# Antibody substitutions against a Pinidae stress-response A/B barrel domain-containing protein

Target sequence: MANSEEESTRTTAIIDFKHTVLAKFKSDLPTQQLQQLIQGLEELCSHLDFVKSFEWGTDFGQVKRQKGFTHIFVITFYGPEGLGAYVSHPLHKSYAEKFMASIEDILILDYSPLYVKSC

Starting antibody Fv: VH: EVQLVESGGGLIQPGGSLRLSCSASEFSFSKNLMTWVRQAPGKGLEWVSIILLLGFTLYADSVKGRFSISRDDSRNTLYLQMNSLRAEDTAVYYCARLVRRRRRGYVSKYFDIWGQGTMVTVSS VL: QSALTQPPSASGSPGQSVTISCTGTRSDVGLWYGVSWYQQHPGKAPKLIISEDSKRPSGVPARFSGSKSGNRASLTVSGLQTEDEADYYCSSREFITSLTVFGTGTKVTVL

Predicted starting complex, target first:
Amino acid sequence: MANSEEESTRTTAIIDFKHTVLAKFKSDLPTQQLQQLIQGLEELCSHLDFVKSFEWGTDFGQVKRQKGFTHIFVITFYGPEGLGAYVSHPLHKSYAEKFMASIEDILILDYSPLYVKSC
Amino acid sequence: EVQLVESGGGLIQPGGSLRLSCSASEFSFSKNLMTWVRQAPGKGLEWVSIILLLGFTLYADSVKGRFSISRDDSRNTLYLQMNSLRAEDTAVYYCARLVRRRRRGYVSKYFDIWGQGTMVTVSS
Amino acid sequence: QSALTQPPSASGSPGQSVTISCTGTRSDVGLWYGVSWYQQHPGKAPKLIISEDSKRPSGVPARFSGSKSGNRASLTVSGLQTEDEADYYCSSREFITSLTVFGTGTKVTVL
């Protein structure tokens, strides 16, 4: 009885928070420098304990609605306070200067996922 | 047998500078997370600095702006440049390797290999 | 930066068990973080004896065991031997800064 009530009220509070970055890199950015930027972000995310996961990819290119963005980077935090910790962290501050210097355009969406049960 | 060997400690006046070195056998610093940890006489362990695989650095607040960690991959040597030394910097300085284990929702980072330490004394 | 809290001392006779606690105040010690333990004899470097809450590295005697529940980790030395007289430190992480934190240390005396 108490276990089921506690389970119902306690187990629903895990809320991912996603920091999603679409990037268009400068056309003259060498491929090696781009690879180093991505590896740097991977290392940054792997070191930061409040980062739950990191993923990235390139646009598949089949649906031609990407508006020039080529890369997507998604950092998942354990809650919205993780974004504040990320932005203010010394590792992020030193990394972000290199990243921003390399991009032509950027789009950032920060959100908590709303999960819908599968059909 | 994996060994870490620190050197460069000594007696220095306040405001002075020292550079500590750490060398390793049997593994590459360029592929491992390396740290400095210190212990003041009769006191506990205090983390000082880390250098990440791609060269990012991070420091304890007590040394930020005064200490600089670096790595020379061609010599397989870790350094700690200590500037503007203070009496409270008096300690044995250890280099140590940090191992990271991460699974979903679980993080463990621990120091599996330690050097013997080198003593830094800051005194008038 | 907060340290993890340990008792300053613990003692036991040869063959007895000694248990050392390591307590964090928030997420420093909890379900998300592995705790590690280090043994330090006088004048020597620390040595890893427990990682990931309860794992023993190769060469560490089985009489050393670790456990964790909630915000509290424990190191138990069973079958206490004279060479177990040392300082013991726990270590974990501070979540927001992603920095290492050490416990305050426990001096174990073998009577």

The site on this conifer protein comprises helical residues, including Gln39, Glu43, Ser46, His47, Leu91 and Tyr95, and loop residues, including Leu48, Asp49, Phe50 and His89. The heavy chain (HC) covers the helices with CDR-H2 and reaches the Asp49 loop with CDR-H3, where the light chain (LC) also binds in the model.

All structures and binding outcomes here are computed, not measured. Numbering is sequential along each chain, and residues without an HC or LC label belong to the target. Each variant is built on and compared with the current lead, initially the starting Fv.

## 1. HC L54Y/G55R/T57W

This variant is expected to hurt binding severely, and it yields no reliable pose. In the lead, HC Leu54 packs against Gln39 and Glu43, while HC Gly55 and HC Thr57 only graze the target. Three larger side chains may overcrowd CDR-H2.

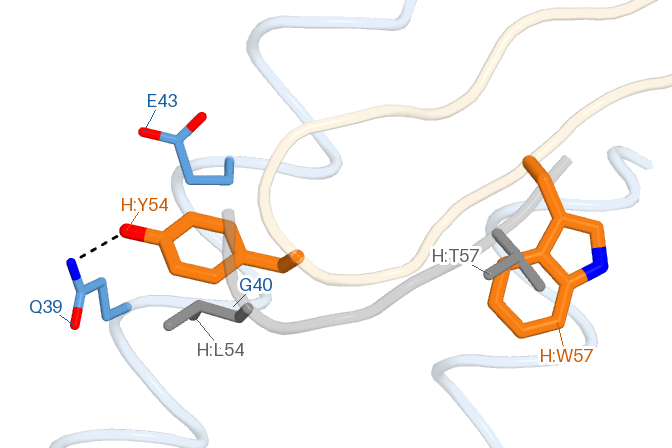
HC L54Y/T57W near Gln39, Gly40 and Glu43, with old side chains gray, new ones orange and target residues blue. These views use one predicted model apiece and draw its polar contacts as dashes; only those that persist from model to model count as bonds in the text.

## 2. HC R100F, LC S98K

The pair is expected to hurt greatly, leaving the pose uncertain. HC Arg100 normally rests on Ser46, and LC Ser98 fits against Leu48 and Asp49, hydrogen-bonding to the Asp49 backbone. Lysine could complement the acid but may be too long for that space.

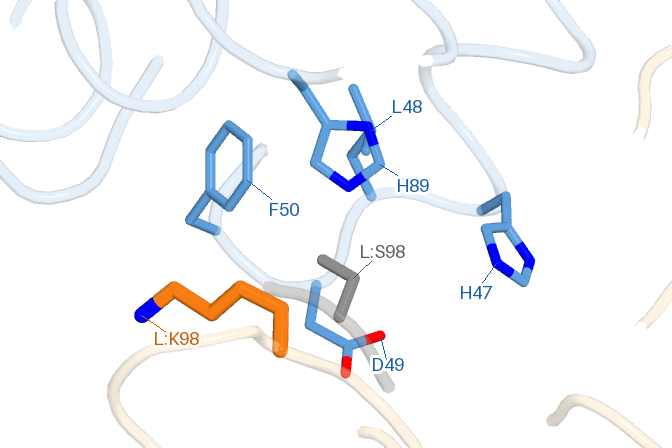
LC S98K laid onto the earlier design's pose, beside Leu48, Asp49 and Phe50.

## 3. LC F95Y/S98N

These substitutions are also expected to hurt badly, and no dependable complex emerges. LC Phe95 packs on Asp49 and Phe50, and tyrosine preserves its ring. Asparagine may fit the loop less closely than LC Ser98, although the effects are not separated.

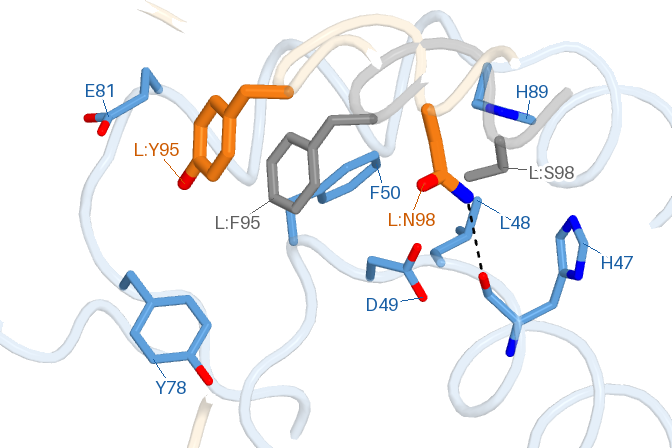
LC F95Y/S98N near Leu48, Asp49, Phe50 and Tyr78.

## 4. HC L54A/K109R, LC S98Q

The combination is expected to hurt heavily, again without a settled pose. Alanine removes most of the HC Leu54 packing surface, and glutamine enlarges LC Ser98. Arginine retains the charge of HC Lys109, but perhaps not the geometry of its His47 hydrogen bonds and Asp49 salt bridge.

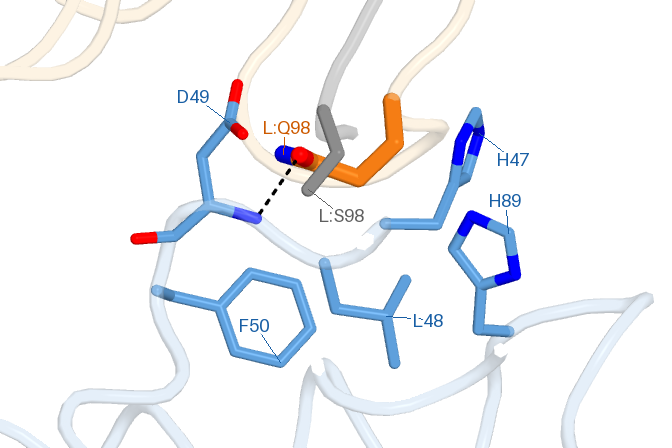
LC S98Q beside Leu48, Asp49 and Phe50.

## 5. HC T57N/K109I, LC Y33P

This set is expected to hurt greatly, and the antibody cannot be placed reliably. Isoleucine cannot reproduce the HC Lys109 salt bridge, and proline removes the LC Tyr33 ring that packs on Asp49. Both plausibly matter more than the marginal contact at HC Thr57.

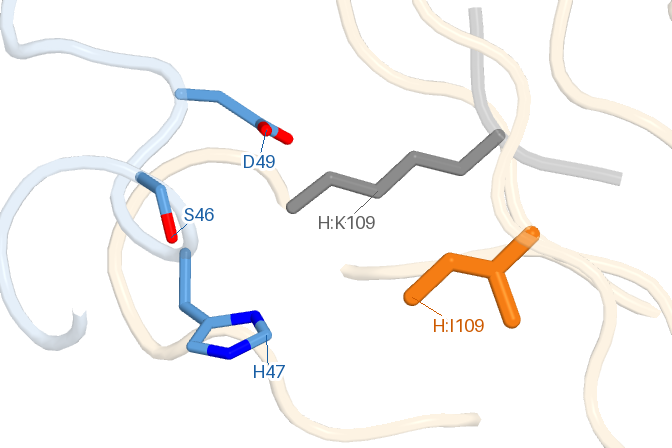
HC K109I near Ser46, His47 and Asp49.

## 6. HC L53I/G105A, LC S98R

The variant is expected to hurt severely, with no trustworthy pose. HC Leu53 bonds to Glu43 through its backbone, and HC Gly105 just brushes Tyr78. Those substitutions are modest, so crowding by arginine at LC position 98 is a reasonable, unisolated suspect.

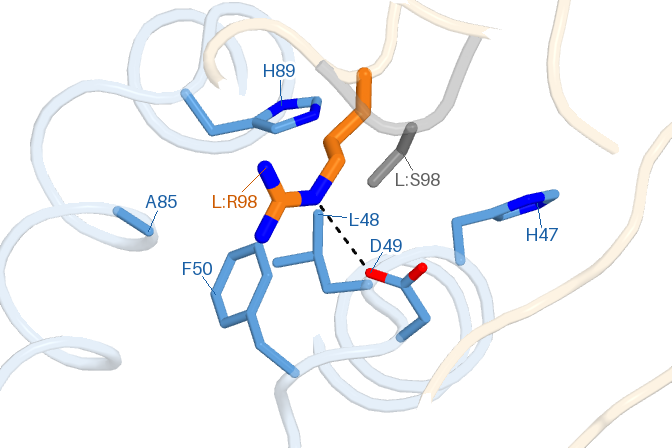
LC S98R near Leu48, Asp49 and His89.

## 7. HC V107M, LC Y33Q

This pair is expected to help and becomes the current lead. LC Gln33 keeps the packing on Asp49, while the light touch at HC position 107 moves from Asp49 to Ser46. As the pose shifts, HC Lys109 gains a hydrogen bond to the Ser46 backbone but loses one to the His47 side chain, and HC Arg102 releases the Leu48 and Val51 backbones. This exchange does not clearly explain the gain.

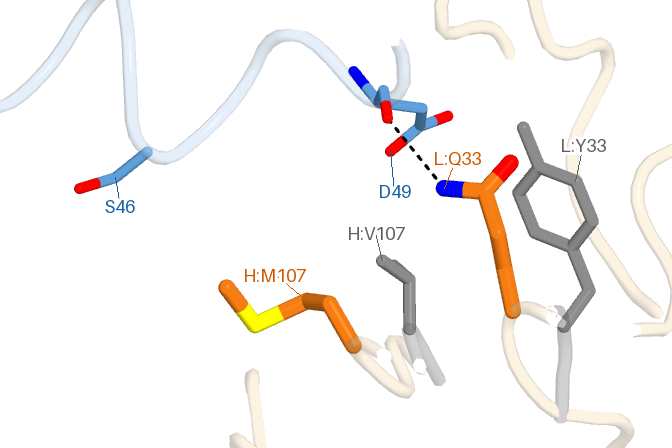
HC V107M and LC Y33Q with Ser46 and Asp49.

## 8. LC Q33N/I96N

The two asparagines are expected to hurt. LC Asn33 scarcely reaches Asp49, and LC Asn96 replaces packing on Ala85 with glancing contacts. HC Leu53 packing on Glu43 and the HC Lys109 bond to Ser46 also disappear. Restored HC Arg102 bonds and a new one from LC Ser98 to Asp49 apparently cannot compensate.

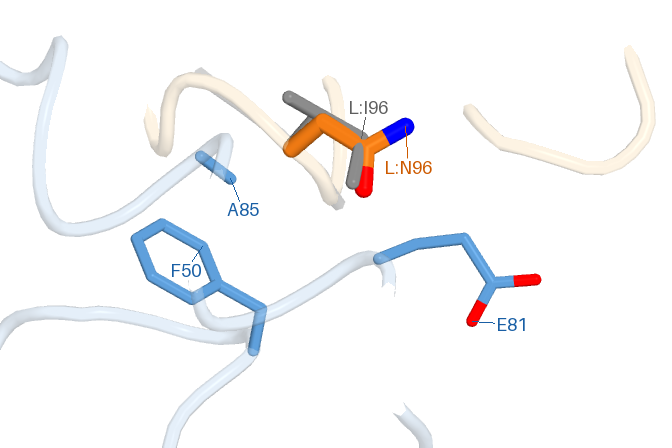
LC I96N near Phe50, Glu81 and Ala85.

## 9. HC L53V/V99R, LC L31R

These substitutions are expected to help, and all three are carried forward. HC Val53 keeps the backbone hydrogen bond to Glu43 without packing on it, HC Lys109 loses its Ser46 bond, and neither arginine contacts the target steadily. The contacts do not explain the improvement, though added positive charge might favor this acidic site from a distance.

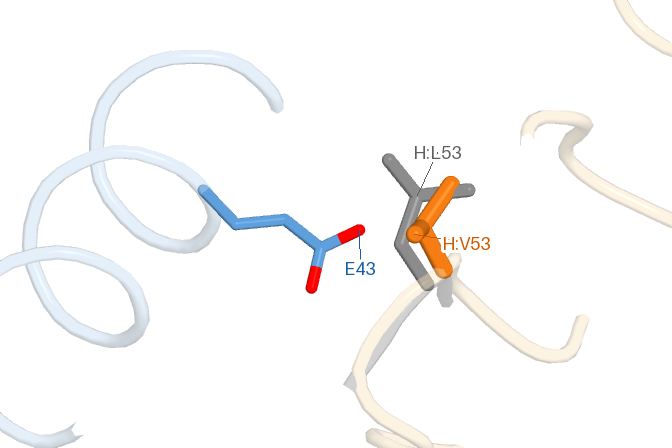
HC L53V beside Glu43.

## 10. LC F95I/S98A

The pair is expected to hurt badly, and the pose becomes indeterminate. Isoleucine removes the ring lying against Asp49, Phe50 and Tyr78, and alanine removes the LC Ser98 hydroxyl. Since alanine is small, crowding alone is an incomplete account of position 98; its hydrogen bond may matter too.

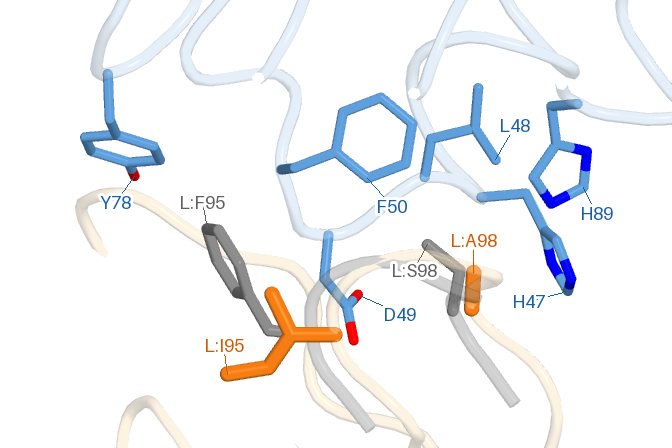
LC F95I/S98A near Asp49, Phe50 and Tyr78.

## 11. HC F56W, LC I96M

This variant is expected to make little difference, so the lead stays. HC Trp56 still packs on Tyr95 but exchanges Gly40 and Leu91 for Ser94 and Lys98. LC Met96 moves from Ala85 to Phe50 and Glu81. Contacts gained elsewhere, including an LC Gln33 hydrogen bond to Asp49, bring no net benefit. Both positions seem to tolerate another hydrophobic side chain.

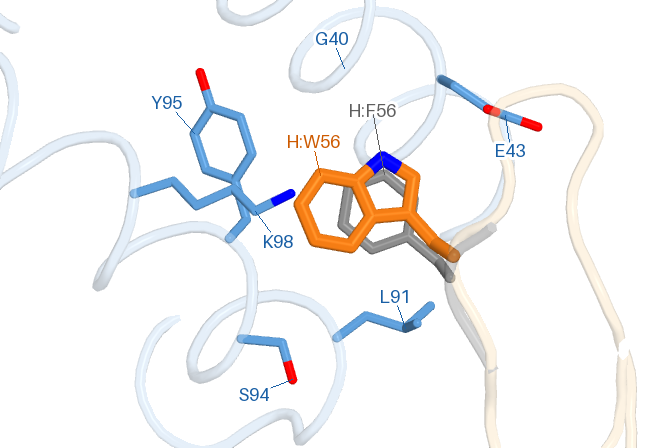
HC F56W near Gly40, Leu91, Ser94, Tyr95 and Lys98.

## 12. LC R93Y/F95L

Together these are expected to hurt greatly, and no reliable arrangement is found. LC Arg93 hydrogen-bonds to His47 and forms a salt bridge with Asp49. Tyrosine puts a bulky neutral ring there, while leucine may lack the flat packing face of LC Phe95.

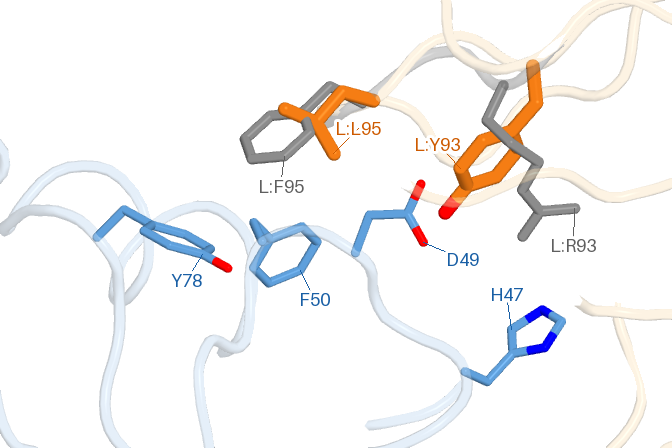
LC R93Y/F95L near His47, Asp49 and Phe50.

## 13. HC L52R/L54I

The variant is expected to hurt severely. HC Arg52 gains a salt bridge with Glu43 and a hydrogen bond to Ser46, but no longer packs on Leu91, and HC Ile54 loses steady contact. In the shifted pose, HC Val53 loses its Glu43 backbone bond, HC Phe56 leaves Tyr95 and HC Leu58 leaves Pro90. The new salt bridge seems a poor trade for the original CDR-H2 fit.

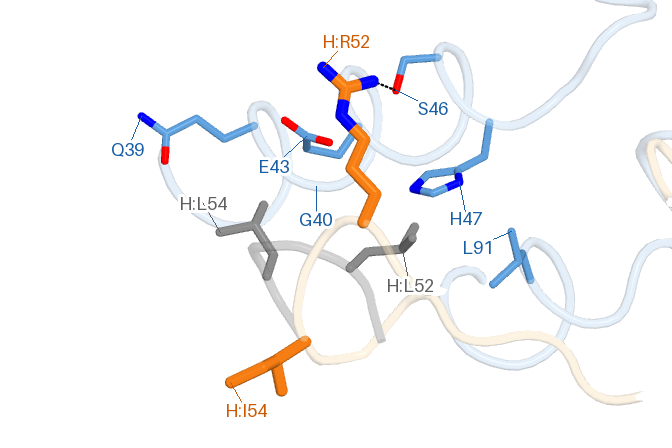
HC L52R/L54I near Gln39, Glu43, Ser46 and Leu91.

## 14. HC T57L, LC R93K

These substitutions are expected to hurt. HC Leu57, like threonine, only grazes Leu91. LC Lys93 still packs on Asp49 but loses the salt bridge and the His47 hydrogen bond, with no polar contact in their place. HC Phe56 adds packing on Glu43, apparently too little to compensate.

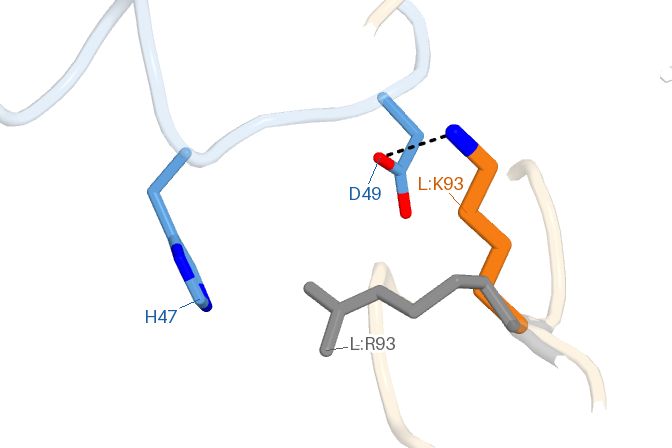
LC R93K beside His47 and Asp49.

## 15. LC R93S/F95Y

This pair is expected to help and becomes the current lead. LC Ser93 replaces the salt bridge with a hydrogen bond to Asp49, and LC Tyr95 preserves the ring's packing. HC Arg100 now packs on His47 and hydrogen-bonds to it and to the Ser46 backbone, possibly using room vacated by LC Arg93. The tolerance of tyrosine here points toward LC S98N as the problem in variant 3.

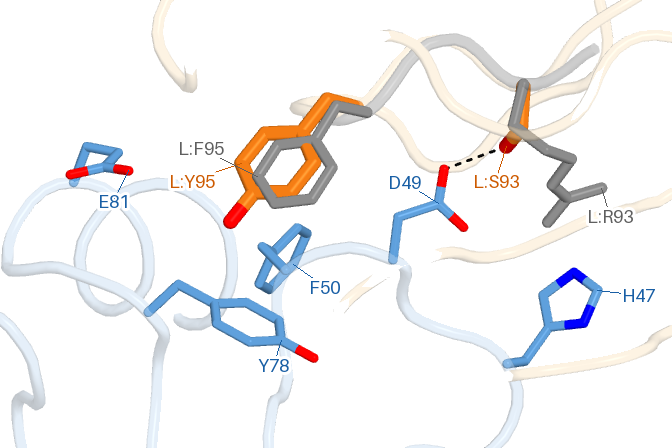
LC R93S/F95Y near His47, Asp49, Phe50 and Tyr78.

## 16. HC L54K/R100H, LC L99T

The set is expected to hurt heavily and gives no dependable pose. Lysine replaces the hydrophobic HC Leu54, and histidine may be too short to maintain the HC Arg100 hydrogen bonds. LC Leu99 has no steady target contact to lose.

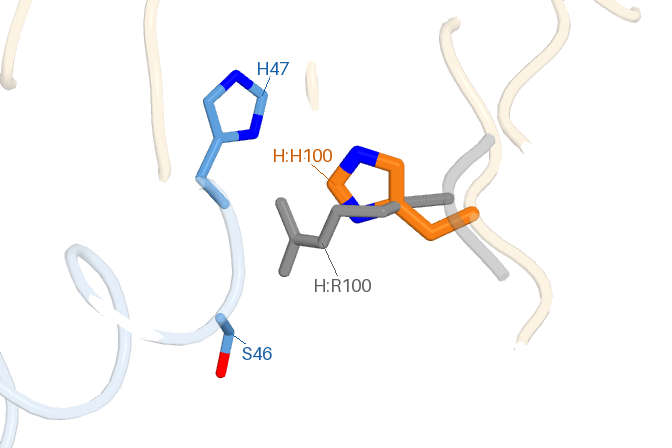
HC R100H laid onto the earlier design's pose, beside Ser46 and His47.

## 17. HC L54K/R100H

The HC pair alone is still expected to hurt greatly, so LC L99T is not required for the loss. HC Lys54 keeps the Glu43 contacts and exchanges packing on Gln39 for a hydrogen bond. HC His100 only packs on Ser46, losing both hydrogen bonds, and neither it nor HC Lys109 packs on His47. Weaker engagement of His47 is a plausible cause.

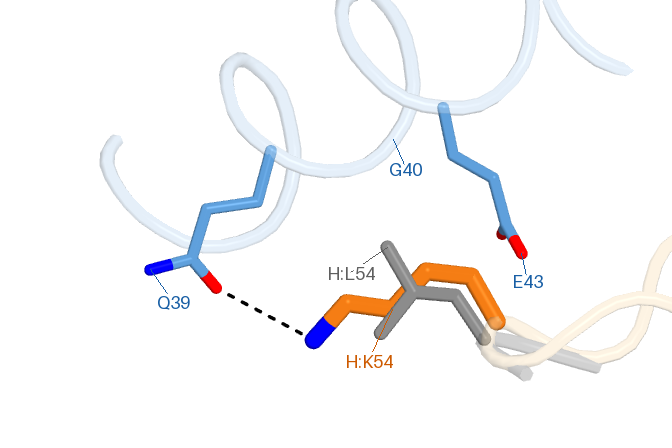
HC L54K near Gln39, Gly40 and Glu43.

## Final design

Variant 15 is the best overall and is predicted to bind far better than the starting Fv, with a confidently modelled interface. It carries HC L53V/V99R/V107M and LC L31R/Y33Q/R93S/F95Y.

Final sequence: VH: EVQLVESGGGLIQPGGSLRLSCSASEFSFSKNLMTWVRQAPGKGLEWVSIILVLGFTLYADSVKGRFSISRDDSRNTLYLQMNSLRAEDTAVYYCARLRRRRRRGYMSKYFDIWGQGTMVTVSS VL: QSALTQPPSASGSPGQSVTISCTGTRSDVGRWQGVSWYQQHPGKAPKLIISEDSKRPSGVPARFSGSKSGNRASLTVSGLQTEDEADYYCSSSEYITSLTVFGTGTKVTVL

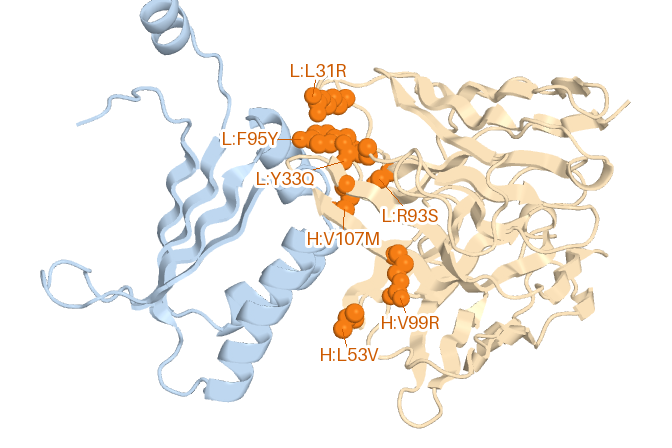
The final complex, with the target pale blue, the antibody pale orange and side chains that differ from the start as orange spheres.

## What the predictions favor

On the helices, the predictions favor hydrophobic packing by HC Leu52, HC Leu54 and HC Leu58, an aromatic at HC position 56, and backbone hydrogen bonds from HC positions 53 and 54 to Glu43. From Ser46 to Val51, they favor long basic donors: HC Arg100, HC Arg102 and HC Lys109, the last pairing with Asp49.

Around Asp49, the favored arrangement has LC Gln33, small hydroxyl side chains at LC positions 93 and 98, and an aromatic ring at LC position 95. LC position 96 suits a hydrophobic residue.

Replacements of HC Leu54, HC Arg100, HC Lys109 and LC Ser98 are best avoided, as are aliphatic residues at LC position 95. Every such variant is expected to hurt greatly, although each includes other substitutions, so individual blame remains an inference.